The target is the nitrate reductase molybdenum cofactor assembly chaperone from Chloroflexota, or possibly one domain of it.

Target sequence: MNQDIVGRLYASFADLLSYPAPSIFDQADDCLAQLQDLCPEAVSAFEHFLRGLRQCELEKLMELYTTTFDMQPVCYPYIGYQLFGESYKRGALMAQLNETYRAFGFLAERELPDHIAVTLRFLGLDAANREGEFCQSLLRSGLIPALEKMIQPFGAESENPYFWLLIALQRFLVQIAEKEFDHAR

The binder is a 123-residue nanobody, numbered sequentially along its chain.

Starting design: EVQLVESGGGLVQPGGSLRLSCAASGFTFSVLFVIGWVRRAPGKGEELVARIDLSDDETYYADSVKGRFTISADISKNTAYLQMNSLRVEDTAVYYCARLLPRGPSDFVPGIWGQGTLVTVSS

The two are predicted to dock like this:
């Protein structure tokens, strides 16, 4: 069914926050179209991301991704690291993520379980599971606070397109969290 | 069956102490959880009495109980506690344990909660 537009947006953000492939340009256009309908609050930031993205050849984007998230990164893309650093609590979170992924038949291929793209893809997996106790906490107490910390190293007016992608994601996640409370009333 | 189960309520004289417990059943605590105690006095609305954020062990107390009540949690036992000292008649209420969900910076709503435990402070 086409009921899981939210899940598709989670997956789209996960794709855009993964190492760039040639499909990124089409994926970004598709994501904007879905945001315009579901989450207008994120559109302005996402359009900023798109303008920066379209000024780059793929090879430049690969270099930018690496310097942003991977080698000597501006921004560490690991939720547990952002929340807890290298600590026992990060280890506990990663263990719980792995247990949860296994229970839902999800596999974090070649990446640590607390990578932001992995967690977003997991949350896109099944609408019913986003209402579960752990997944509610993963959104509200994991992703949203970690993302706030991920954004800070860029500065307020960064020209890095990935900064604007993270702002758009932040607005999307906050809106989803608020809609779920309004529905529960 | 996912639930929180409170215990430890009862009748106590002013100045006395009680310790409430809140045990998770059907799920486990996470370092991502915020656990709180909410009370409802007769004829009154709900008041968040205390909360603990398991990610950093930070606590919050309502002004009405600060210095008298202490919240704690043991993740390994899936249990949270509220130590209540120097009890007053005004503390008489049904006390609910809740897993709290952040809605905004200082705005929390209960996720799951138990059926409550009655605390009566009376001479």
């Amino acid at each position: 069914m086409n009921q899981d537009i939210v899940g598709r947006l989670y997956a789209s953000f996960a794709d855009l926050l993964s190492y760039p492939a040639p499909s990124i340009f089409d994926q970004a256009d598709d994501c904007l179209a879905q945001l315009q309908d579901l989450c207008p609050e994120a559109v302005s930031a996402f359009e900023h991301f798109l303008r920066g993205l379209r000024q780059c050849e793929l090879e430049k984007l690969m270099e930018l991704y690496t310097t942003t998230f991977d080698m000597q990164p501006v921004c560490y893309p690991y939720i547990g690291y952002q929340l807890f650093g290298e600590s026992y609590k990060r280890g506990a979170l990663m263990a719980q993520l792995n247990e949860t992924y296994r229970a839902f038949g999800f596999l974090a291929e070649r990446e640590l379980p607390d990578h932001i793209a992995v967690t977003l893809r997991f949350l896109g997996l099944d609408a019913a599971n986003r209402e579960g106790e752990f997944c509610q906490s993963l959104l509200r107490s994991g992703l949203i606070p970690a993302l706030e910390k991920m954004i800070q190293p860029f500065g307020a007016e960064s020209e890095n397109p990935y900064f604007w992608l993270l702002i758009a994601l932040q607005r999307f996640l906050v809106q989803i969290a608020e809609k779920e409370f309004d529905h529960a009333r | 069956e996912v639930q929180l189960v409170e215990s430890g309520g009862g009748l106590v004289q002013p100045g006395g102490s009680l310790r409430l417990s809140c045990a998770a059943s059907g799920f486990t605590f996470s370092v991502l959880f915020v656990i709180g105690w909410v009370r409802r006095a007769p004829g009154k609305g709900e008041e968040l009495v205390a909360r603990i954020d398991l990610s950093d062990d930070e606590t919050y107390y309502a002004d009405s109980v600060k210095g008298r009540f202490t919240i704690s949690a043991d993740i390994s036992k899936n249990t949270a506690y509220l130590q209540m000292n120097s009890l007053r008649v005004e503390d008489t209420a049904v006390y609910y344990c809740a897993r709290l969900l952040p809605r905004g910076p200082s705005d929390f709503v209960p996720g799951i909660w138990g059926q409550g435990t009655l605390v009566t402070v009376s001479s």

The site on the target is mostly helical. It mixes hydrophobic residues, including F84, L93, F134, L138 and F181, with polar and charged ones such as K89, Q96, E133, S137, R140 and S141. All structures and binding effects here are computed estimates, untested by experiment.

## Round 1: P102R

The binder's P102, in CDR3, rests against target R140. Relative to the starting design, P102R is predicted to bind worse, and it is dropped. The variant has no reliable pose, so its contacts are unknown. Losing proline's rigidity or adding positive charge near R140 may be costly in this background.

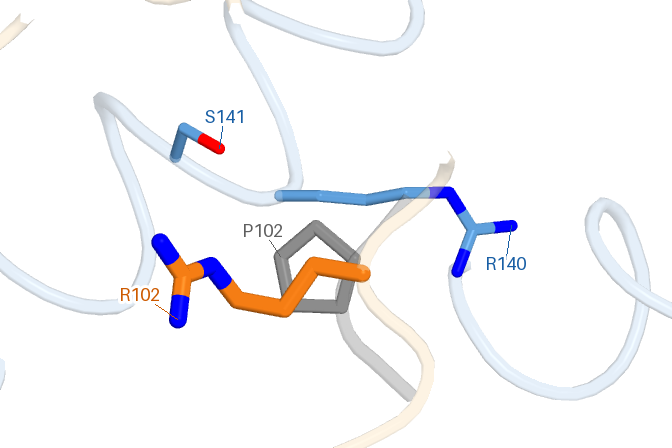
P102R beside target R140 and S141, with the old side chain in gray, the new one in orange and target residues in blue. Each close-up shows one of several predicted models, with close polar atoms joined by dashes; the discussion ignores those that don't recur across predictions.

## Round 2: S30N

In CDR1, the binder's S30 hydrogen-bonds to target Q96. In the model, S30N seems to strongly disfavor complex formation, so serine stays. No dependable pose emerges. Asparagine can also form hydrogen bonds, but its larger amide may not fit where the small hydroxyl does.

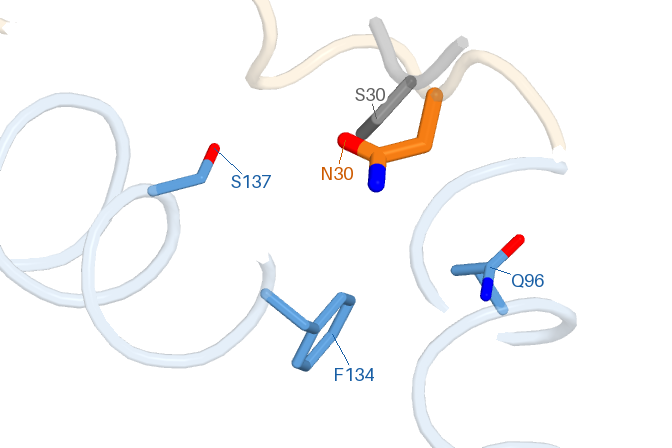
S30N with target Q96, F134 and S137.

## Round 3: L54N

The binder's L54, in CDR2, makes a backbone hydrogen bond with target K89. L54N is predicted to hurt binding and is set aside. The variant cannot be placed with confidence. A backbone bond does not require leucine, so the known contact leaves the loss unexplained.

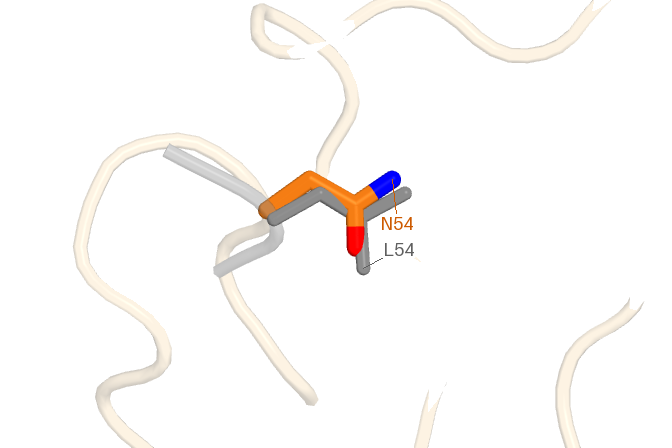
L54N, with no target residue near enough to draw.

## Round 4: L101T

The binder's L101, in CDR3, lies against target R140 and F181. With L101T, computed binding deteriorates, and the starting design stands. The new pose is uncertain. Threonine is shorter and more polar, and probably covers the aromatic ring and the arginine's carbon chain less well.

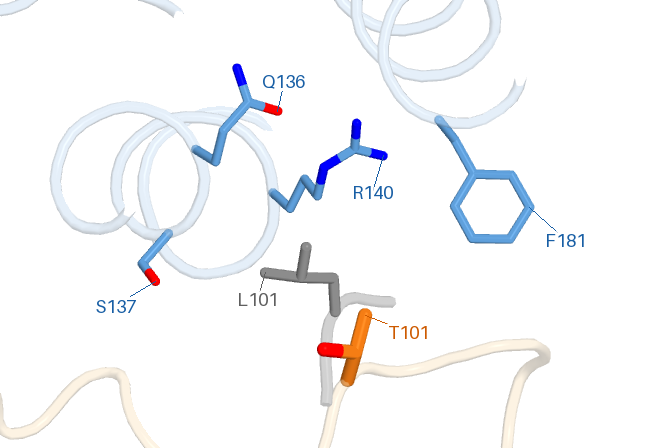
L101T among target Q136, S137, R140 and F181.

## Round 5: G111S

The binder's G111, in CDR3, has no consistent contact with the target. The prediction for G111S is a gain in binding, making this the best design so far. S111 only grazes target E133, while binder L101 picks up a contact with target Q136. Serine allows less backbone freedom than glycine, so the benefit may come from a better-positioned loop.

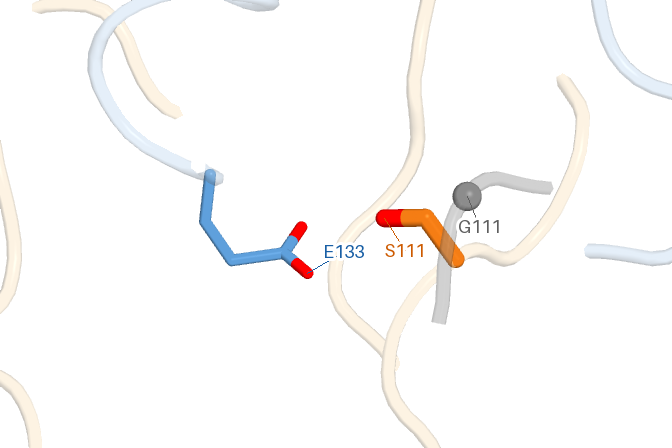
G111S near target E133.

## Round 6: V31P/S111R

The binder's V31, in CDR1, sits against target F84, K89 and L93, while its S111 brushes target E133. The V31P/S111R variant shows poorer predicted binding, and neither swap is kept.

P31 retains valine's partners and adds target A92, and R111 forms a salt bridge with E133. Binder F29 gains a backbone hydrogen bond with target Q96, but binder S30 loses target F134. The added contacts evidently do not pay off, and neither swap can be singled out as the cause.

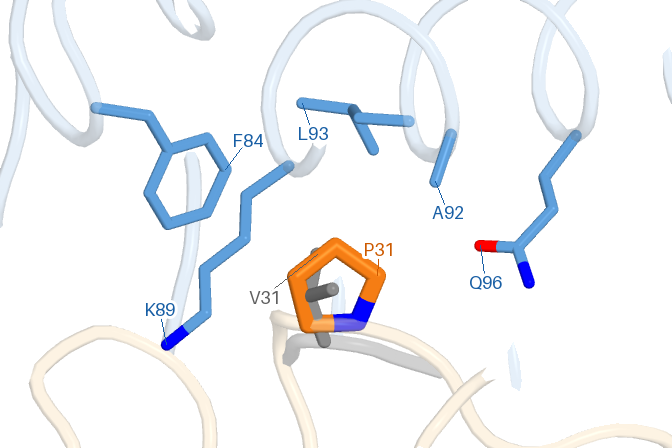
V31P with target F84, K89, A92, L93 and Q96.

## Round 7: F33K

The ring of binder F33, in CDR1, meets target F134 and S137. Relative to the best design so far, F33K is expected to bind far worse, so phenylalanine remains. There is no trustworthy pose for the variant. The likely cost is replacing aromatic packing with a charge that is hard to bury beside F134.

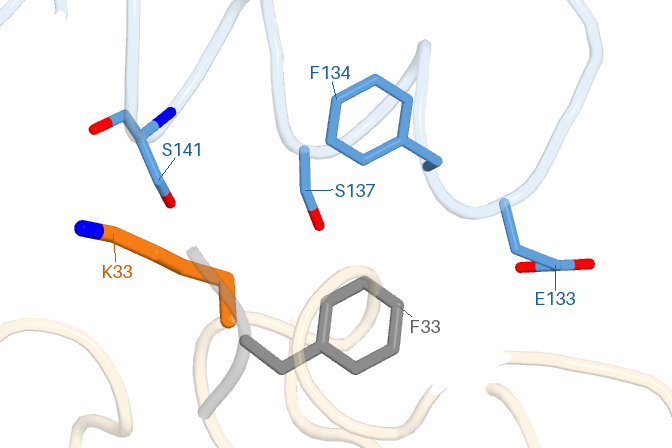
F33K laid onto the earlier design's pose, with target E133, F134, S137 and S141.

## Round 8: V31L/R103K

Binder V31 contacts target F84, K89 and L93, and binder R103, in CDR3, leans on target F181. As modeled, V31L/R103K seems to disfavor complex formation heavily, and the pair is discarded. Its placement is unresolved. Leucine might crowd the space around position 31, or lysine might miss arginine's flat group against the ring, but the two effects cannot be separated.

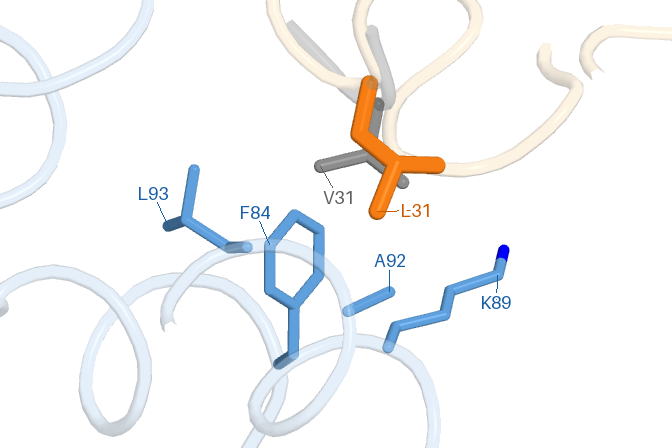
V31L with target F84, K89, A92 and L93.

## Round 9: F29R

The binder's F29, in CDR1, makes only glancing contact with target Q96. F29R seems to hurt modeled binding and is not adopted.

R29 still only skims Q96, but the pose shifts. Binder D53 gains a salt bridge with target K89, and binder D56 a hydrogen bond to target Y88. Binder L32 reaches target F84 while losing target G142 and its backbone bond to target S141, and binder S30 leaves target F134. The disturbance to CDR1 may outweigh the new polar contacts.

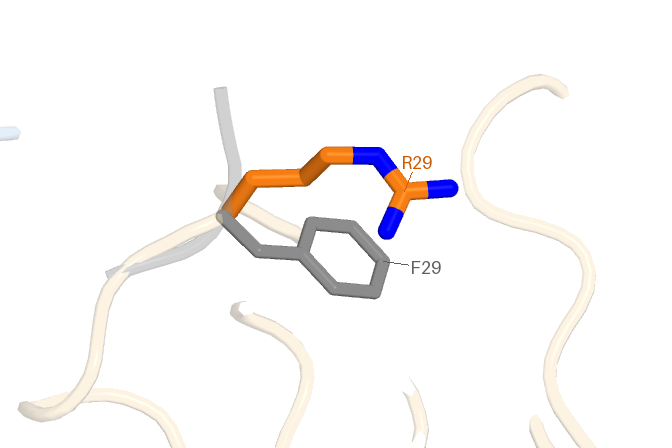
F29R, with no target residue within drawing range.

## Round 10: V34I

The binder's V34, in CDR1, makes no lasting contact with the target. With V34I, predicted binding improves, and the swap joins G111S in the best design so far. I34 just reaches target S141. So light a touch hardly explains the gain, though the extra carbon may help support the loop from within.

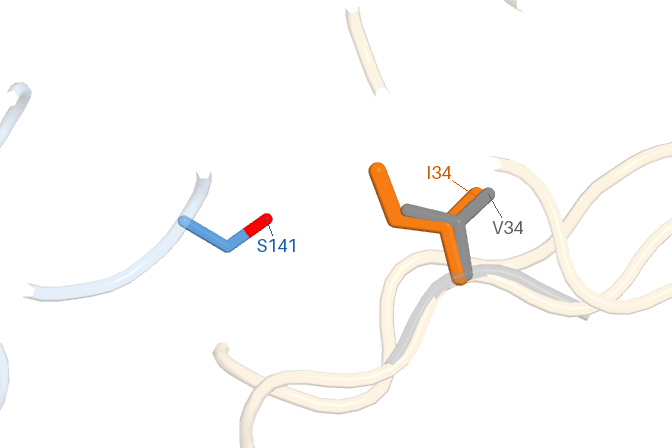
V34I near target S141.

## Round 11: V109I

In CDR3, binder V109 presses against target F181. The computed result for V109I is a loss of binding, so valine is retained. Isoleucine touches the same ring and finds no new partner. The contacts do not explain the drop, although room for a larger side chain may be limited.

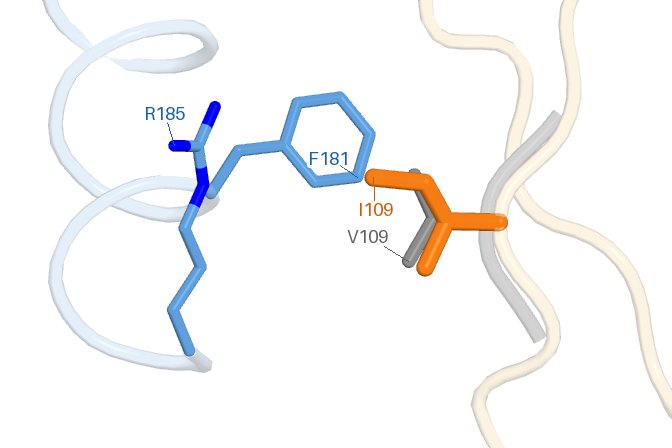
V109I with target F181 and R185.

## Round 12: R99L/P102R

Binder R99, in CDR3, lies along target E133, forms a salt bridge with it, and hydrogen-bonds to its backbone and to target S137. Binder P102 rests on target R140. The R99L/P102R variant shows better predicted binding, and both swaps are carried forward.

L99 keeps the packing against E133 but gives up the polar bonds. R102 makes a backbone hydrogen bond with R140, and binder L32 loses target F134. P102R alone fared worse in round 1, so context seems to matter. Removing R99 may offset the added charge, but G111S and V34I are also present now, and neither new swap can take sole credit.

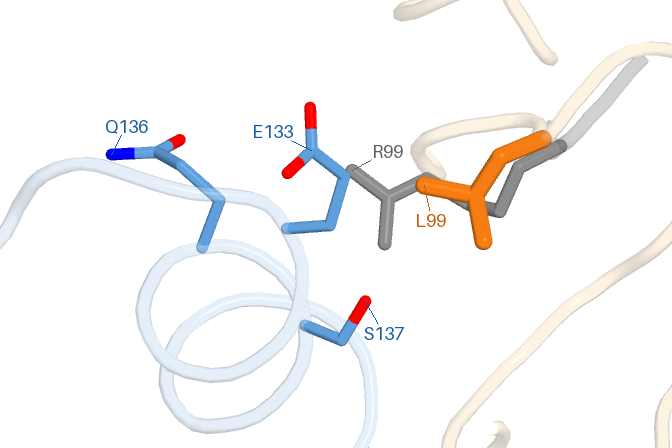
R99L with target E133, Q136 and S137.

## Round 13: P105S

The binder's P105, in CDR3, has no regular partner on the target. Relative to the best design so far, P105S is predicted to bind about the same, and proline stays. Serine finds no partner either, and binder F33 loses a contact with target E133. The position probably tolerates this swap because it contributes little to the interface.

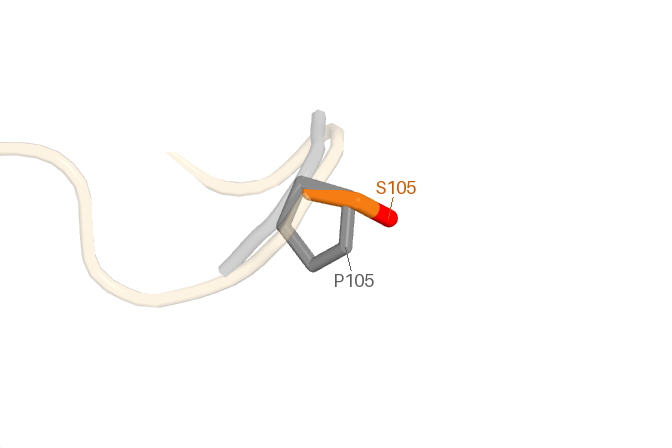
P105S, with no target residue close enough to show.

## Round 14: D56N/V109Y

Binder D56, in CDR2, lightly touches target K89, and binder V109 sits on target F181. In the prediction, D56N/V109Y seems to disfavor complex formation, and both swaps are dropped. The new residues keep those same contacts, while binder F33 loses target E133. Extra bulk at 109 would fit round 11, but removing a negative charge near K89 could also be responsible.

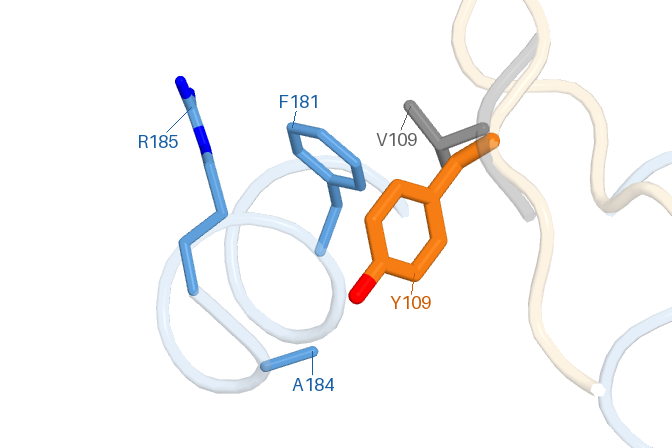
V109Y with target F181, A184 and R185.

## Round 15: P110L

Binder P110, in CDR3, does not steadily engage the target. P110L seems not to matter for computed binding, and the best design so far is unchanged. Leucine makes no persistent contact either, so its larger hydrophobic surface probably goes unused.

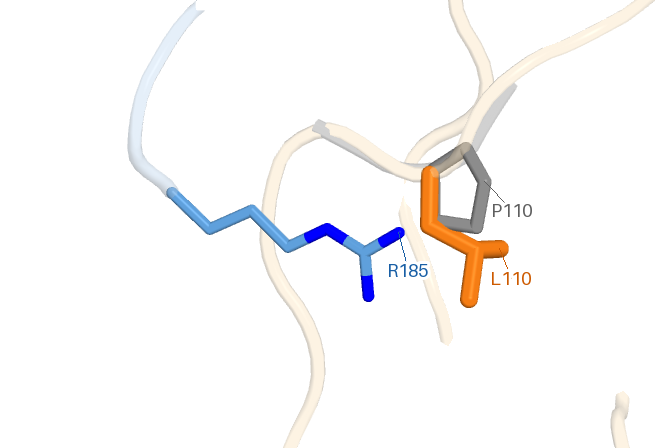
P110L near target R185.

## Round 16: F29L/R102H

Binder F29 grazes target Q96, and binder R102 has a backbone hydrogen bond with target R140. With F29L/R102H, modeled binding deteriorates, and the pair is left behind. Both contacts survive, but binder L32 loses target G142. That contact also disappears with F29R, which hints that F29 helps shape CDR1, though either swap could be the cause here.

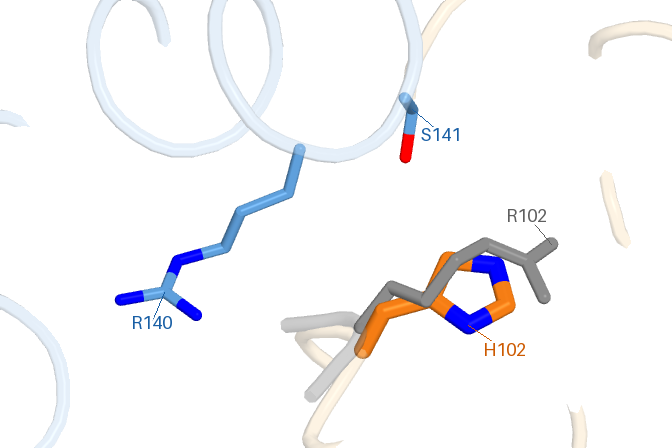
R102H with target R140 and S141.

## Round 17: R102L

This swap changes binder R102 alone, whose link to target R140 is a backbone hydrogen bond. The predicted effect of R102L is a loss of binding, so arginine stays. Leucine preserves the bond, yet binder L32 loses target G142 and binder F33 loses target E133. As with histidine, the bond alone appears insufficient, and the side chain may influence how the whole binder sits.

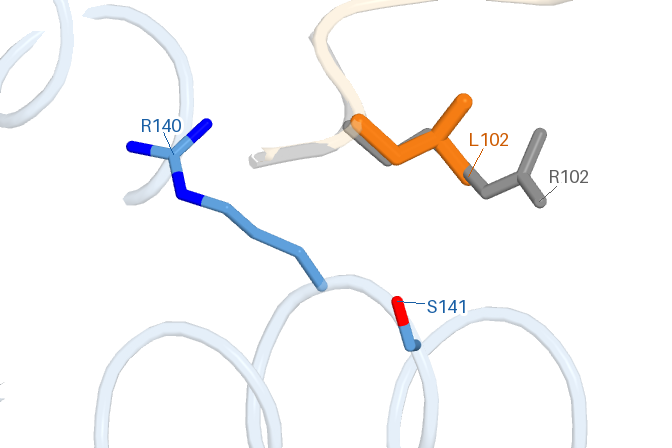
R102L with target R140 and S141.

## Round 18: L101T

Binder L101 now spans target Q136, R140 and F181. The L101T variant shows far poorer predicted binding than the best design so far, and it is rejected. T101 still meets R140 and F181 but no longer reaches Q136. Together with round 4, this suggests that the position needs leucine's length and nonpolar surface.

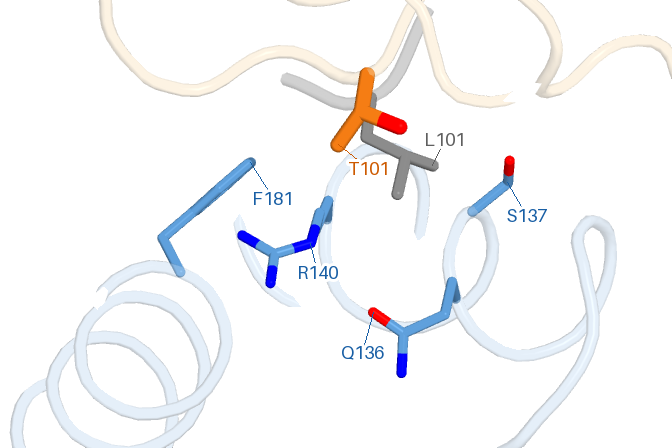
L101T with target Q136, S137, R140 and F181.

## The resulting design

The overall best design is V34I/R99L/P102R/G111S. It is predicted to bind far better than the start, with moderate confidence in the modeled interface.

Final sequence: EVQLVESGGGLVQPGGSLRLSCAASGFTFSVLFIIGWVRRAPGKGEELVARIDLSDDETYYADSVKGRFTISADISKNTAYLQMNSLRVEDTAVYYCALLLRRGPSDFVPSIWGQGTLVTVSS

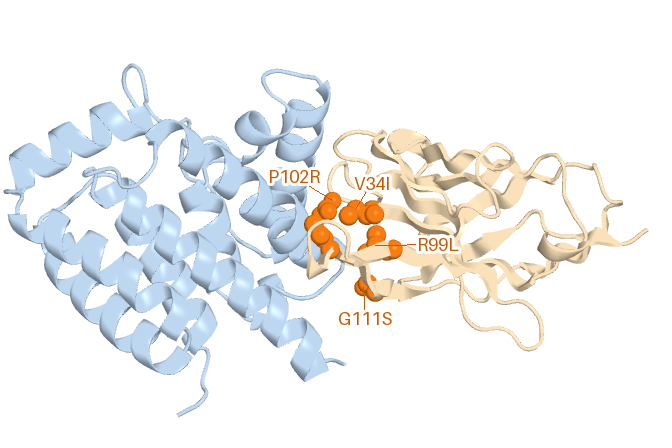
The whole final complex, with the target in pale blue, the binder in pale orange and side chains that differ from the start as orange spheres.

## What this target wants

The predictions favor a hydrophobic CDR1 stretch, binder V31, L32 and F33, laid across target F84, L93, F134 and L138. They prefer an aromatic ring to lysine at binder position 33, and a small hydroxyl to an amide at position 30, facing target Q96. CDR2 holds target K89 through backbone bonds from binder L54 and S55 and a salt bridge from binder D57. Of those three, only L54 is varied, and leucine beats asparagine.

In CDR3, the models favor leucine at 101 against target Q136, R140 and F181, with binder R103 and a compact V109 also covering F181. Leucine at 99 and arginine at 102 are favored as a pair. Isoleucine at 34 and serine at 111 each help despite minimal target contact, possibly by shaping their loops, while the swaps tried at 105 and 110 make little difference.

The predictions argue against shortening binder L101 to a polar residue, putting positive charge at 29 or 33, enlarging 30 or 109, and replacing R102 once L99 is in place. They also caution against judging a design by its salt bridges, since variants that gain one can fare worse and a variant that loses one can fare better.